Minibinder design against bacterial oxygen-independent coproporphyrinogen-III oxidase 1

Target sequence: MHFTGRTWRPPYEANSVIIQATSGCTYKKCRFCSLYKDECFRMSPMEEFEEDLAEIKSYQPYARRIFWTGANPFAMSYENLKLRALTVRDYLIKCQTMAMFASIRDIRDKEVWQLKKLRAMGINGLSIGTESGDDGTLALAGKGYMAADILEQCRKLDEAGIEYYFVYMTGLAGRGRGYWNAVNSAELFSQLNPYFISVDSLTLFPDTELYRMEQEGQFAPAGEKERLEELQVFIKKLQIRTHLFANSSSNFYPVTAYLPKEREFVVSELQHVCDTVSEDEMAEYRRSLKSLG

Starting binder, 85 residues: RRFDFDFFETAFQTMFQKLRKKIRKGKGSSKDILFLRKMQNAYQKAYFNGNFDEFLRFLAKAFDDGFRELSAFRSAVLIFLRRFR

Computed backbone of the complex, before any changes:
């Protein structure tokens, strides 16, 4: 298996068969991201990709799902995605789903007819680094798009029948802005059909621009209680059926919930944590989340 | 000696949901909530490394602190405790 660095997966792909399709990130301007910082974007050579598929076939010849690793493999052109999707099916004859990370920018570069073709080839389950539906938060994070772009591009996915999943990040808006980040994000996501929503919480790693901005007094990180209150507002305002995964190491209180069925229970849990655990105890946990240890 | 990964996954999920249910009812202390966070981290580390000895030691300490009611891990922890001196 050919991997050129750390591999990252959303929580619902934790047990998926993996293959590296790309390394590095095409964008690299997200102010909070410490992943892929020092990597140039590269497609895995077809020779390596085929060798890796042959290896996977030797131990899981009937895999029905594979996750393509990389910051955003969906940045590849339609023709490059097509070639790789067809090659996967040649090696893994039962494979029906090829999931990966995508950016809104990557979806923008594709027409609906291309998306329909990719879906027919098995490309499905795009984990979208959103991380907000609030324009102020998107601009602060340096995402390079607005809430209206998210709406437009994800409606193209709906038309093509491609499932997509959102990442939402608490605390990304900064101190005092969590409420509106949650309201605007929930309102946007409620106009769309995310099959899953994963929730992370902003952790400032030293190698990021947002960390430098905080050190220089240009960004004030949200308190831990504000992050839990933000998540409650997000859950209360979300008006769609979805499965929430707020259970990464960045979440002080790890929880999953089927929404709307479990809304009241999860909000009650989050409020109990707010009432019971001190700000300092939660902040100490967040400080312990260092990329170098 | 080796433990079945399916056994540890089932036991972890059972214990996780039991603690979460206690917190949902407004009965969980700060110690219960911190334990839940630490337990998930310890389980994920053990699962990633393929070695549950450190996770079992974590649970044995938790049982000494009065967290002995979680039946899902009881058999595995008792086996570990018999070997603990």
């Amino acid at each position: 298996m050919h991997f050129t660095g750390r591999t990252w997966r959303p929580p619902y792909e934790a047990n998926s068969v993996i293959i590296q399709a790309t390394s590095g990130c095409t964008y690299k301007k997200c102010r909070f991201c410490s992943l892929y910082k020092d990597e140039c974007f590269r497609m895995s050579p077809m020779e390596e990709f085929e060798e890796d598929l042959a290896e996977i076939k030797s131990y899981q010849p009937y895999a029905r799902r594979i996750f393509w690793t990389g910051a955003n493999p969906f940045a590849m052109s339609y023709e490059n995605l097509k070639l790789r999707a067809l090659t996967v099916r040649d090696y893994l004859i039962k494979c029906q789903t090829m999931a990966m990370f995508a950016s809104i920018r990557d979806i923008r570069d594709k027409e609906v007819w291309q998306l329909k073709k990719l879906r027919a080839m098995g490309i499905n389950g795009l984990s979208i680094g959103t991380e907000s539906g609030d324009d102020g938060t998107l601009a602060l994070a340096g995402k390079g798009y607005m809430a209206a772009d998210i709406l437009e591009q994800c409606r193209k996915l709906d038309e093509a029948g491609i499932e997509y999943y959102f990442v939402y990040m608490t605390g990304l808006a900064g101190r005092g802005r969590g409420y509106w980040n949650a309201v605007n994000s929930a309102e946007l996501f409620s106009q769309l059909n995310p099959y899953f929503i994963s929730v992370d919480s902003l952790t400032l790693f030293p190698d990021t621009e947002l960390y430098r901005m905080e050190q220089e007094g240009q960004f004030a990180p949200a308190g831990e209680k504000e992050r839990l209150e933000e998540l409650q507002v997000f859950i209360k305002k979300l008006q769609i059926r979805t499965h929430l995964f707020a259970n990464s190491s960045s979440n002080f209180y790890p929880v999953t919930a089927y929404l709307p069925k479990e809304r009241e229970f999860v909000v009650s849990e989050l409020q109990h944590v707010c009432d019971t655990v001190s700000e300092d105890e939660m902040a100490e946990y967040r400080r312990s989340l260092k990329s170098l240890g | 000696r080796r433990f079945d990964f399916d056994f540890f996954e089932t036991a972890f999920q059972t214990m996780f949901q039991k603690l979460r249910k206690k917190i949902r009812k407004g009965k969980g202390s700060s110690k219960d909530i911190l334990f839940l966070r630490k337990m998930q981290n310890a389980y994920q580390k053990a699962y990633f490394n393929g070695n549950f000895d450190e996770f079992l030691r974590f649970l044995a300490k938790a049982f000494d602190d009065g967290f002995r009611e979680l039946s899902a891990f009881r058999s595995a922890v008792l086996i570990f405790l018999r070997r603990f001196r």

The site lay mostly toward the C-terminal end of the target sequence. It comprised a loop from Asn247 to Pro254, a strand bearing Val255 and Thr256, a helical face from Phe265 to Thr276, and the nearby Glu262, Val277, Glu281, Tyr285 and Asn15. The binder met it with its first two helices and the loop between them. All structures and binding changes described here were predicted by computation, and none was observed experimentally.

Each candidate was made from the best design so far, called the reference, and compared with it. Replacements always refer to the binder. Residues numbered above 85 belong to the target, and lower numbers belong to the binder unless stated otherwise.

Candidate 1. Following F16P, predicted affinity for the target fell sharply relative to the reference, here the starting design. Phe16, in the first helix, had rested against the target's Pro254, whereas proline kept no lasting contact. Proline lacks both the broad aromatic face and the backbone NH that a helix uses for hydrogen bonding, so lost packing and helix strain may both have contributed. New contacts from Asn41, Gln44 and Tyr47 did not compensate, and Phe16 stayed.

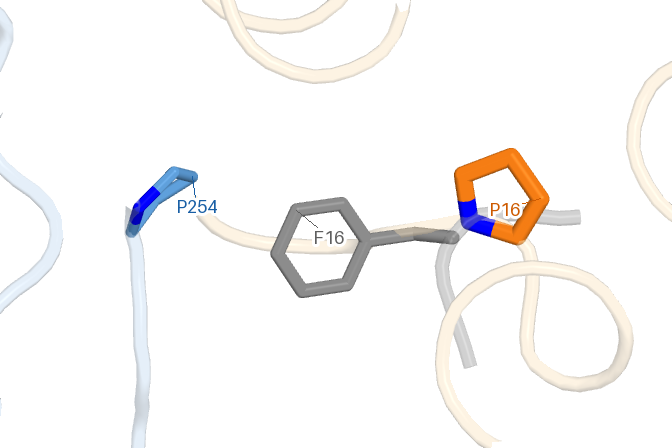
F16P beside Pro254, with the old side chain in gray, the new one in orange and the target's residues in blue. Throughout, dashed lines are the polar contacts of just the one model drawn; only those that persist from model to model count as bonds in the text.

Candidate 2. When R20I was applied, binding was expected to weaken greatly. Arg20, in the first helix, had packed against the target's Val255 and Glu269, hydrogen-bonded to the Thr256 backbone and formed a salt bridge with Glu269. Isoleucine touched only Tyr253, and the contacts of Ile23 with His272 and Arg37 with Pro254 also disappeared. A short hydrocarbon side chain probably could not serve a spot offering an acid and an exposed strand backbone. Arg20 was retained.

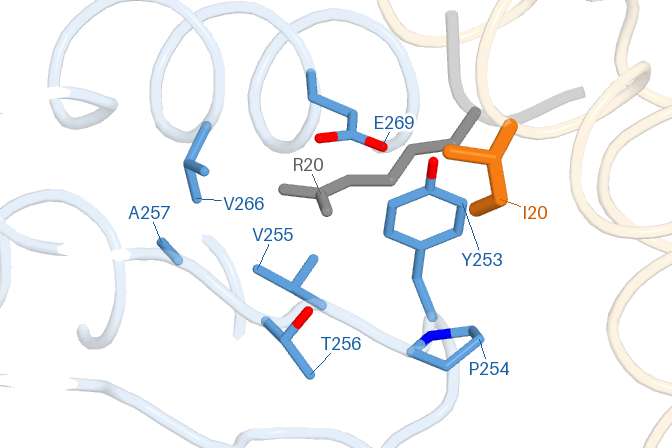
R20I with the target's Tyr253, Val255, Thr256 and Glu269.

Candidate 3. Predicted binding after R37A was much weaker. From the second helix, Arg37 had hydrogen-bonded to the target backbone at Ser248 and Asn251 and to Tyr285, while lying against Phe252, Pro254 and Tyr285. Alanine still touched Phe252 and Tyr285 but made no hydrogen bonds. Arg24 also lost its salt bridge to Glu269, and new contacts with Glu281 and Tyr253 did not make up the difference. The target loop appeared to want a polar group within reach of its backbone, and the replacement was dropped.

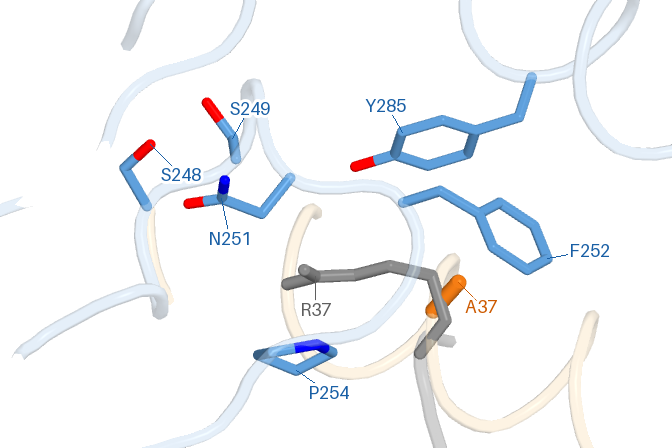
R37A with the target's Ser248, Asn251, Phe252, Pro254 and Tyr285.

Candidate 4. For L34R, the computed binding outlook was negative. Leu34, in the second helix, had packed against the target's Phe252, and arginine traded this for a salt bridge with Glu281. Ile33 also left Phe252, and Arg37 lost its bonds to the Ser248 and Asn251 backbone. Although Gln44 and Tyr47 gained contacts, the new charge pair was apparently worth less than nonpolar cover for the aromatic ring and the loop contacts beside it. Leu34 remained.

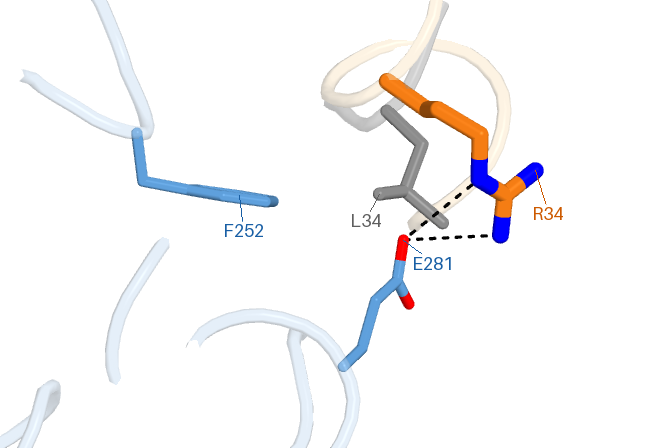
L34R with the target's Phe252 and Glu281.

Candidate 5. When I23L was modeled, the complex was destabilized. Leucine, at this first-helix position, met the same target residues as isoleucine: Tyr253, Glu269 and His272. The only other change was an added hydrogen bond from Tyr47 to the backbone of the target's Ala14, so the contacts did not explain the result. The different branching of leucine may have fitted less well, and Ile23 was kept.

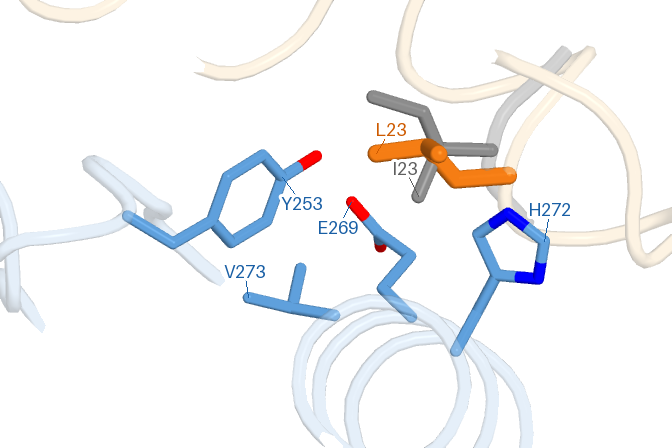
I23L with the target's Tyr253, Glu269, His272 and Val273.

Candidate 6. Following I23V/G26Q/R37Q, predicted affinity was roughly maintained. The smaller Val23 only grazed the target's His272, and Gln26, in the binder loop, lost the faint contact glycine had made there. Gln37 gave up arginine's hydrogen bonds but formed one to the Phe252 backbone and still packed against Phe252 and Tyr285. Elsewhere, Lys21 reached Phe265, and Arg24 exchanged its Glu269 salt bridge for hydrogen bonds to Ser268. Glutamine may have preserved a polar link to the loop that alanine could not, though the separate effects were unresolved. The reference did not change.

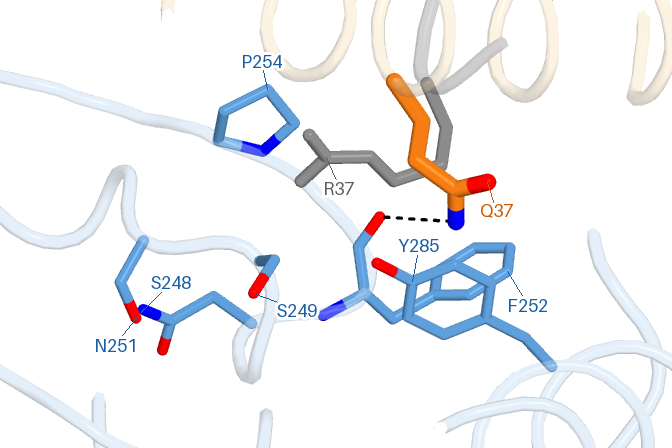
R37Q with the target's Ser248, Asn251, Phe252, Pro254 and Tyr285.

Candidate 7. With R20H applied, binding was expected to weaken. Histidine packed against the target's Tyr253 and Glu269 and hydrogen-bonded to Glu269, but lacked arginine's salt bridge and its contacts with Val255 and Thr256. Ile23 again lost His272. The predicted penalty was milder than with isoleucine, suggesting that a polar group met part of the need, while the length and charge of arginine met it more fully. Arg20 stayed.

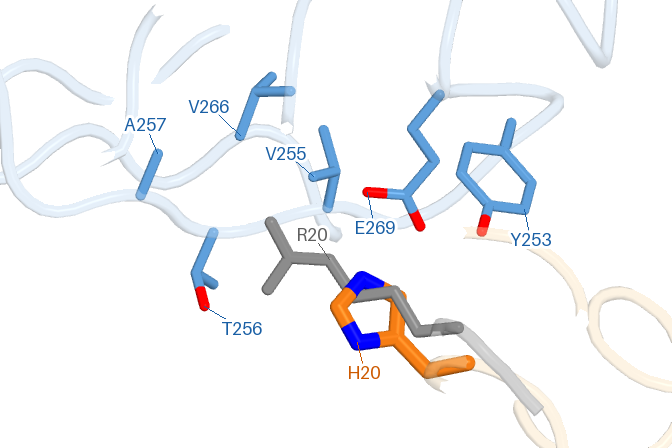
R20H with the target's Tyr253, Val255, Thr256 and Glu269.

Candidate 8. Modeled binding after G26V/Q40L/Q44R was weaker. In the second helix, Leu40 kept glutamine's packing against the target's Pro254 but could not repeat its hydrogen bond to the Asn247 backbone. Arg44 lay against Ser249, where glutamine had only brushed Asn247. Val26 made no lasting contact, and although Lys27 reached His272, Ile23 lost both that residue and Tyr253. Arg24 again moved from its Glu269 salt bridge to Ser268. The decline could not be assigned to any one replacement, and none was carried forward.

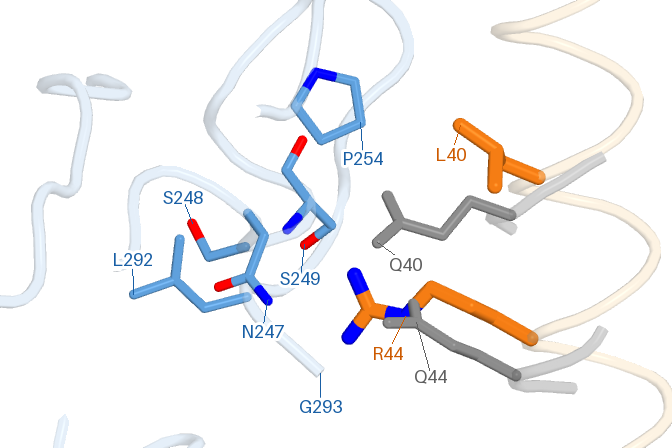
Q44R and Q40L with the target's Asn247, Ser248, Ser249 and Pro254.

Candidate 9. For G28A/Y47K/E54G, the computed binding outlook was positive. Ala28, in the binder loop, preserved glycine's backbone hydrogen bond to the target's His272. Lys47, in the second helix, did not hold the bond that tyrosine had made to the target's Asn15, and position 54, in the third helix, had no steady target contact before or after. These contacts offered no explanation for the gain. Alanine might have stiffened the loop, but the replacements were not separated, so none could take the credit. All three entered the new reference.

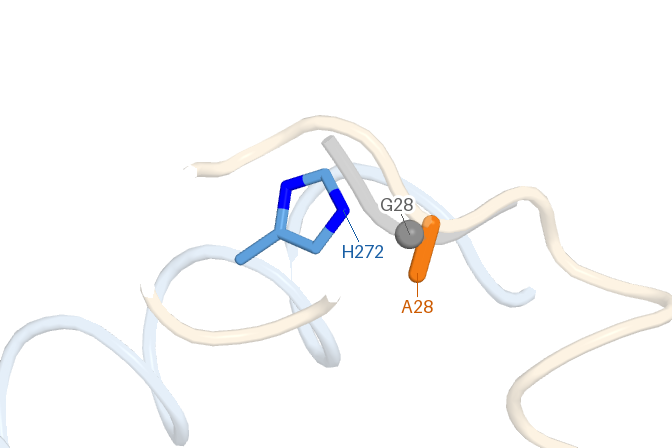
G28A beside the target's His272.

Candidate 10. When I23Y was modeled, the complex was severely destabilized. Isoleucine had sat against the target's Tyr253, Glu269 and His272, while tyrosine held none of them. Its large ring was probably too bulky for that space and forced a different arrangement. New contacts from Ile33 to Tyr253 and from Gln44 to the Asn247 backbone were not enough, and Ile23 remained.

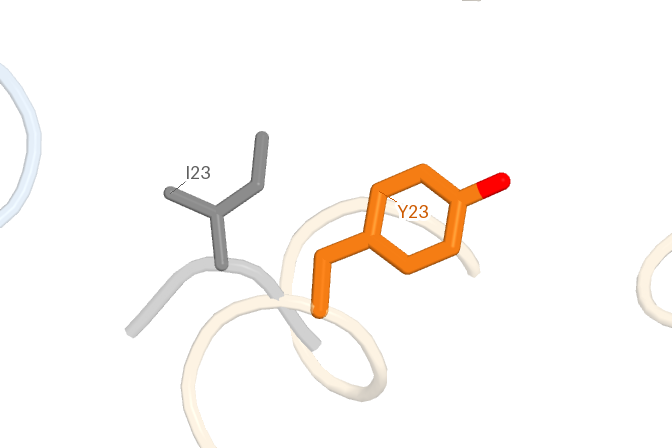
I23Y, with the old binder laid onto the new pose and no target residue near enough to be drawn.

Candidate 11. Following A28S, predicted affinity decreased. The backbone hydrogen bond from this loop position to the target's His272 was lost, leaving serine only glancing contact with His272 and Thr276. Ile23 also came away from Glu269 and His272, while Ser30 gained a hydrogen bond to Glu281. Since glycine and alanine had both supported the backbone bond, the added hydroxyl may have altered how the loop sat. Ala28 was kept.

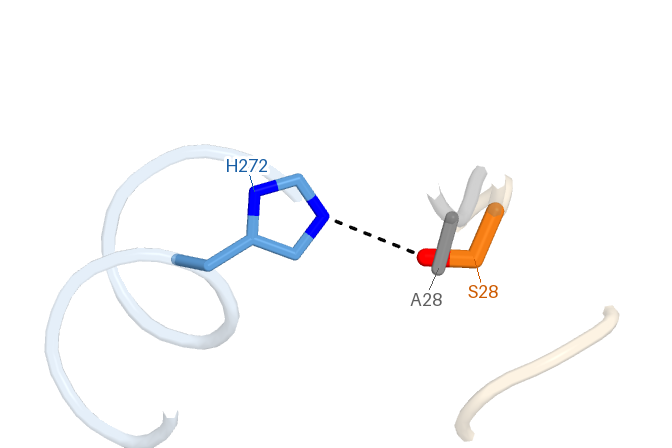
A28S beside the target's His272.

Candidate 12. When L36R was applied, binding was expected to strengthen. Leu36, in the second helix, had packed against the target's Tyr253 and Pro254, and arginine instead hydrogen-bonded to the Pro254 backbone. Arg20 also regained its packing against Val255 and Arg24 its salt bridge to Glu262, both seen in the starting design. Proline's backbone can accept a hydrogen bond through its carbonyl, so a long donor plausibly satisfied a group that leucine could not. This candidate became the reference.

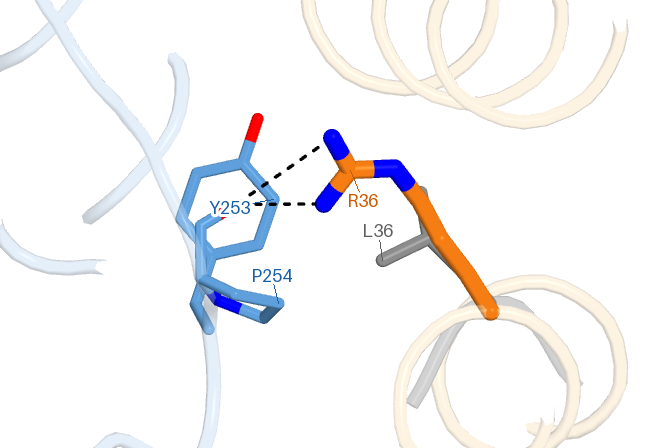
L36R with the target's Tyr253 and Pro254.

Candidate 13. Predicted binding after R24H/R36Y/F48Q was far weaker. His24, in the first helix, still lay against the target's Phe265 and Glu269 but lacked arginine's salt bridges to Glu262 and Glu269. Tyr36 packed against Pro254 without bonding to its backbone. Gln48, in the second helix, gained a hydrogen bond to the target's Arg6, where phenylalanine had made no steady contact. Phe16 also lost Pro254, Arg20 lost Val255, and Gln40 lost its bond to Asn247. Removing both arginines was a plausible cause, though no replacement was isolated, and the reference stood.

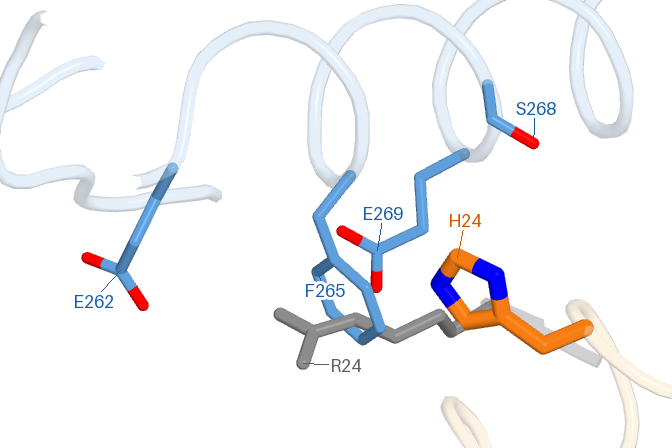
R24H with the target's Glu262, Phe265, Ser268 and Glu269.

Candidate 14. For I23A/R24H/L34K, the computed binding outlook was negative. Ala23 made only marginal contact with the target's Tyr253, Glu269 and His272. His24 kept Phe265 and hydrogen-bonded to Ser268, again without the salt bridges. Lys34 left Phe252 to pair with Glu281, much as arginine had in candidate 4. Each replacement gave up an established contact, so any of them could have contributed, and none was adopted.

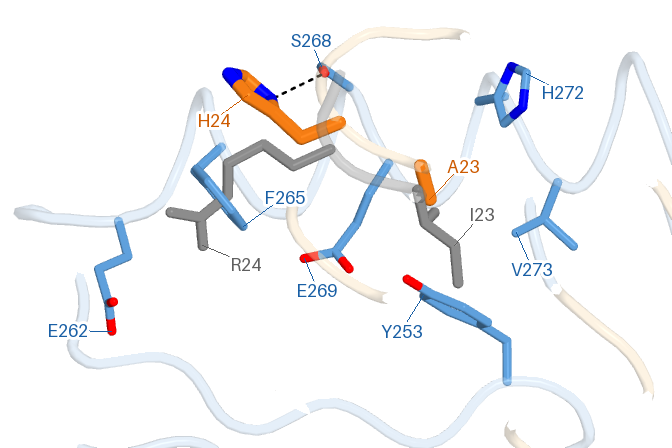
R24H and I23A with the target's Tyr253, Glu262, Phe265, Ser268, Glu269 and His272.

The best design was candidate 12, which differed from the start by G28A/L36R/Y47K/E54G and was predicted to bind far better. Its interface was modeled with confidence. In that model Lys47 did hydrogen-bond to the target's Asn15, a contact that had not been steady in candidate 9.

Final binder: RRFDFDFFETAFQTMFQKLRKKIRKGKASSKDILFRRKMQNAYQKAKFNGNFDGFLRFLAKAFDDGFRELSAFRSAVLIFLRRFR

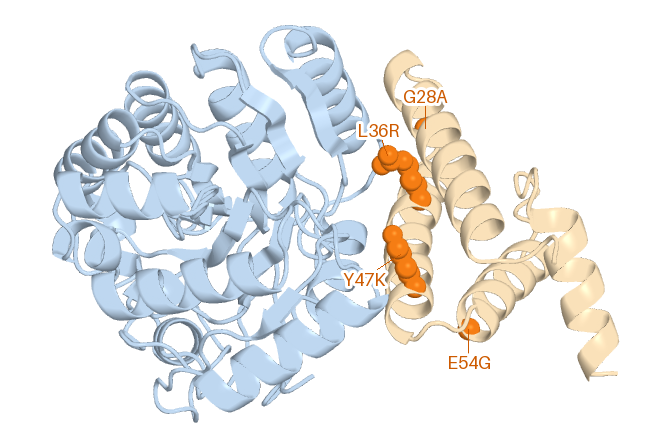
The whole final complex, with the target in pale blue, the binder in pale orange and the side chains that differ from the start as orange spheres.

Overall, the predictions favored long hydrogen-bond donors facing the target's exposed backbone and acidic residues. Arg20, which linked Thr256 to Glu269, and Arg36, which reached Pro254, had direct support from single replacements. Position 37 appeared to need a polar side chain for the Ser248 to Phe252 stretch: arginine served, and glutamine was tolerated in one combination. Arg24 beside Glu262 and Glu269, and Gln40 beside Asn247, also looked worth keeping, although they were changed only alongside other positions.

Around these, the predictions favored closely fitted nonpolar side chains: Phe16 on Pro254, Ile23 against Tyr253 and His272, and Leu34 on Phe252, next to the untested Ile33. Position 28 suited alanine or glycine, leaving its backbone bonded to His272. The changes to avoid were proline at 16, shorter side chains at 20, leucine or a bulky ring at 23, serine at 28, alanine at 37, and a positive charge at 34 that abandoned Phe252 for Glu281.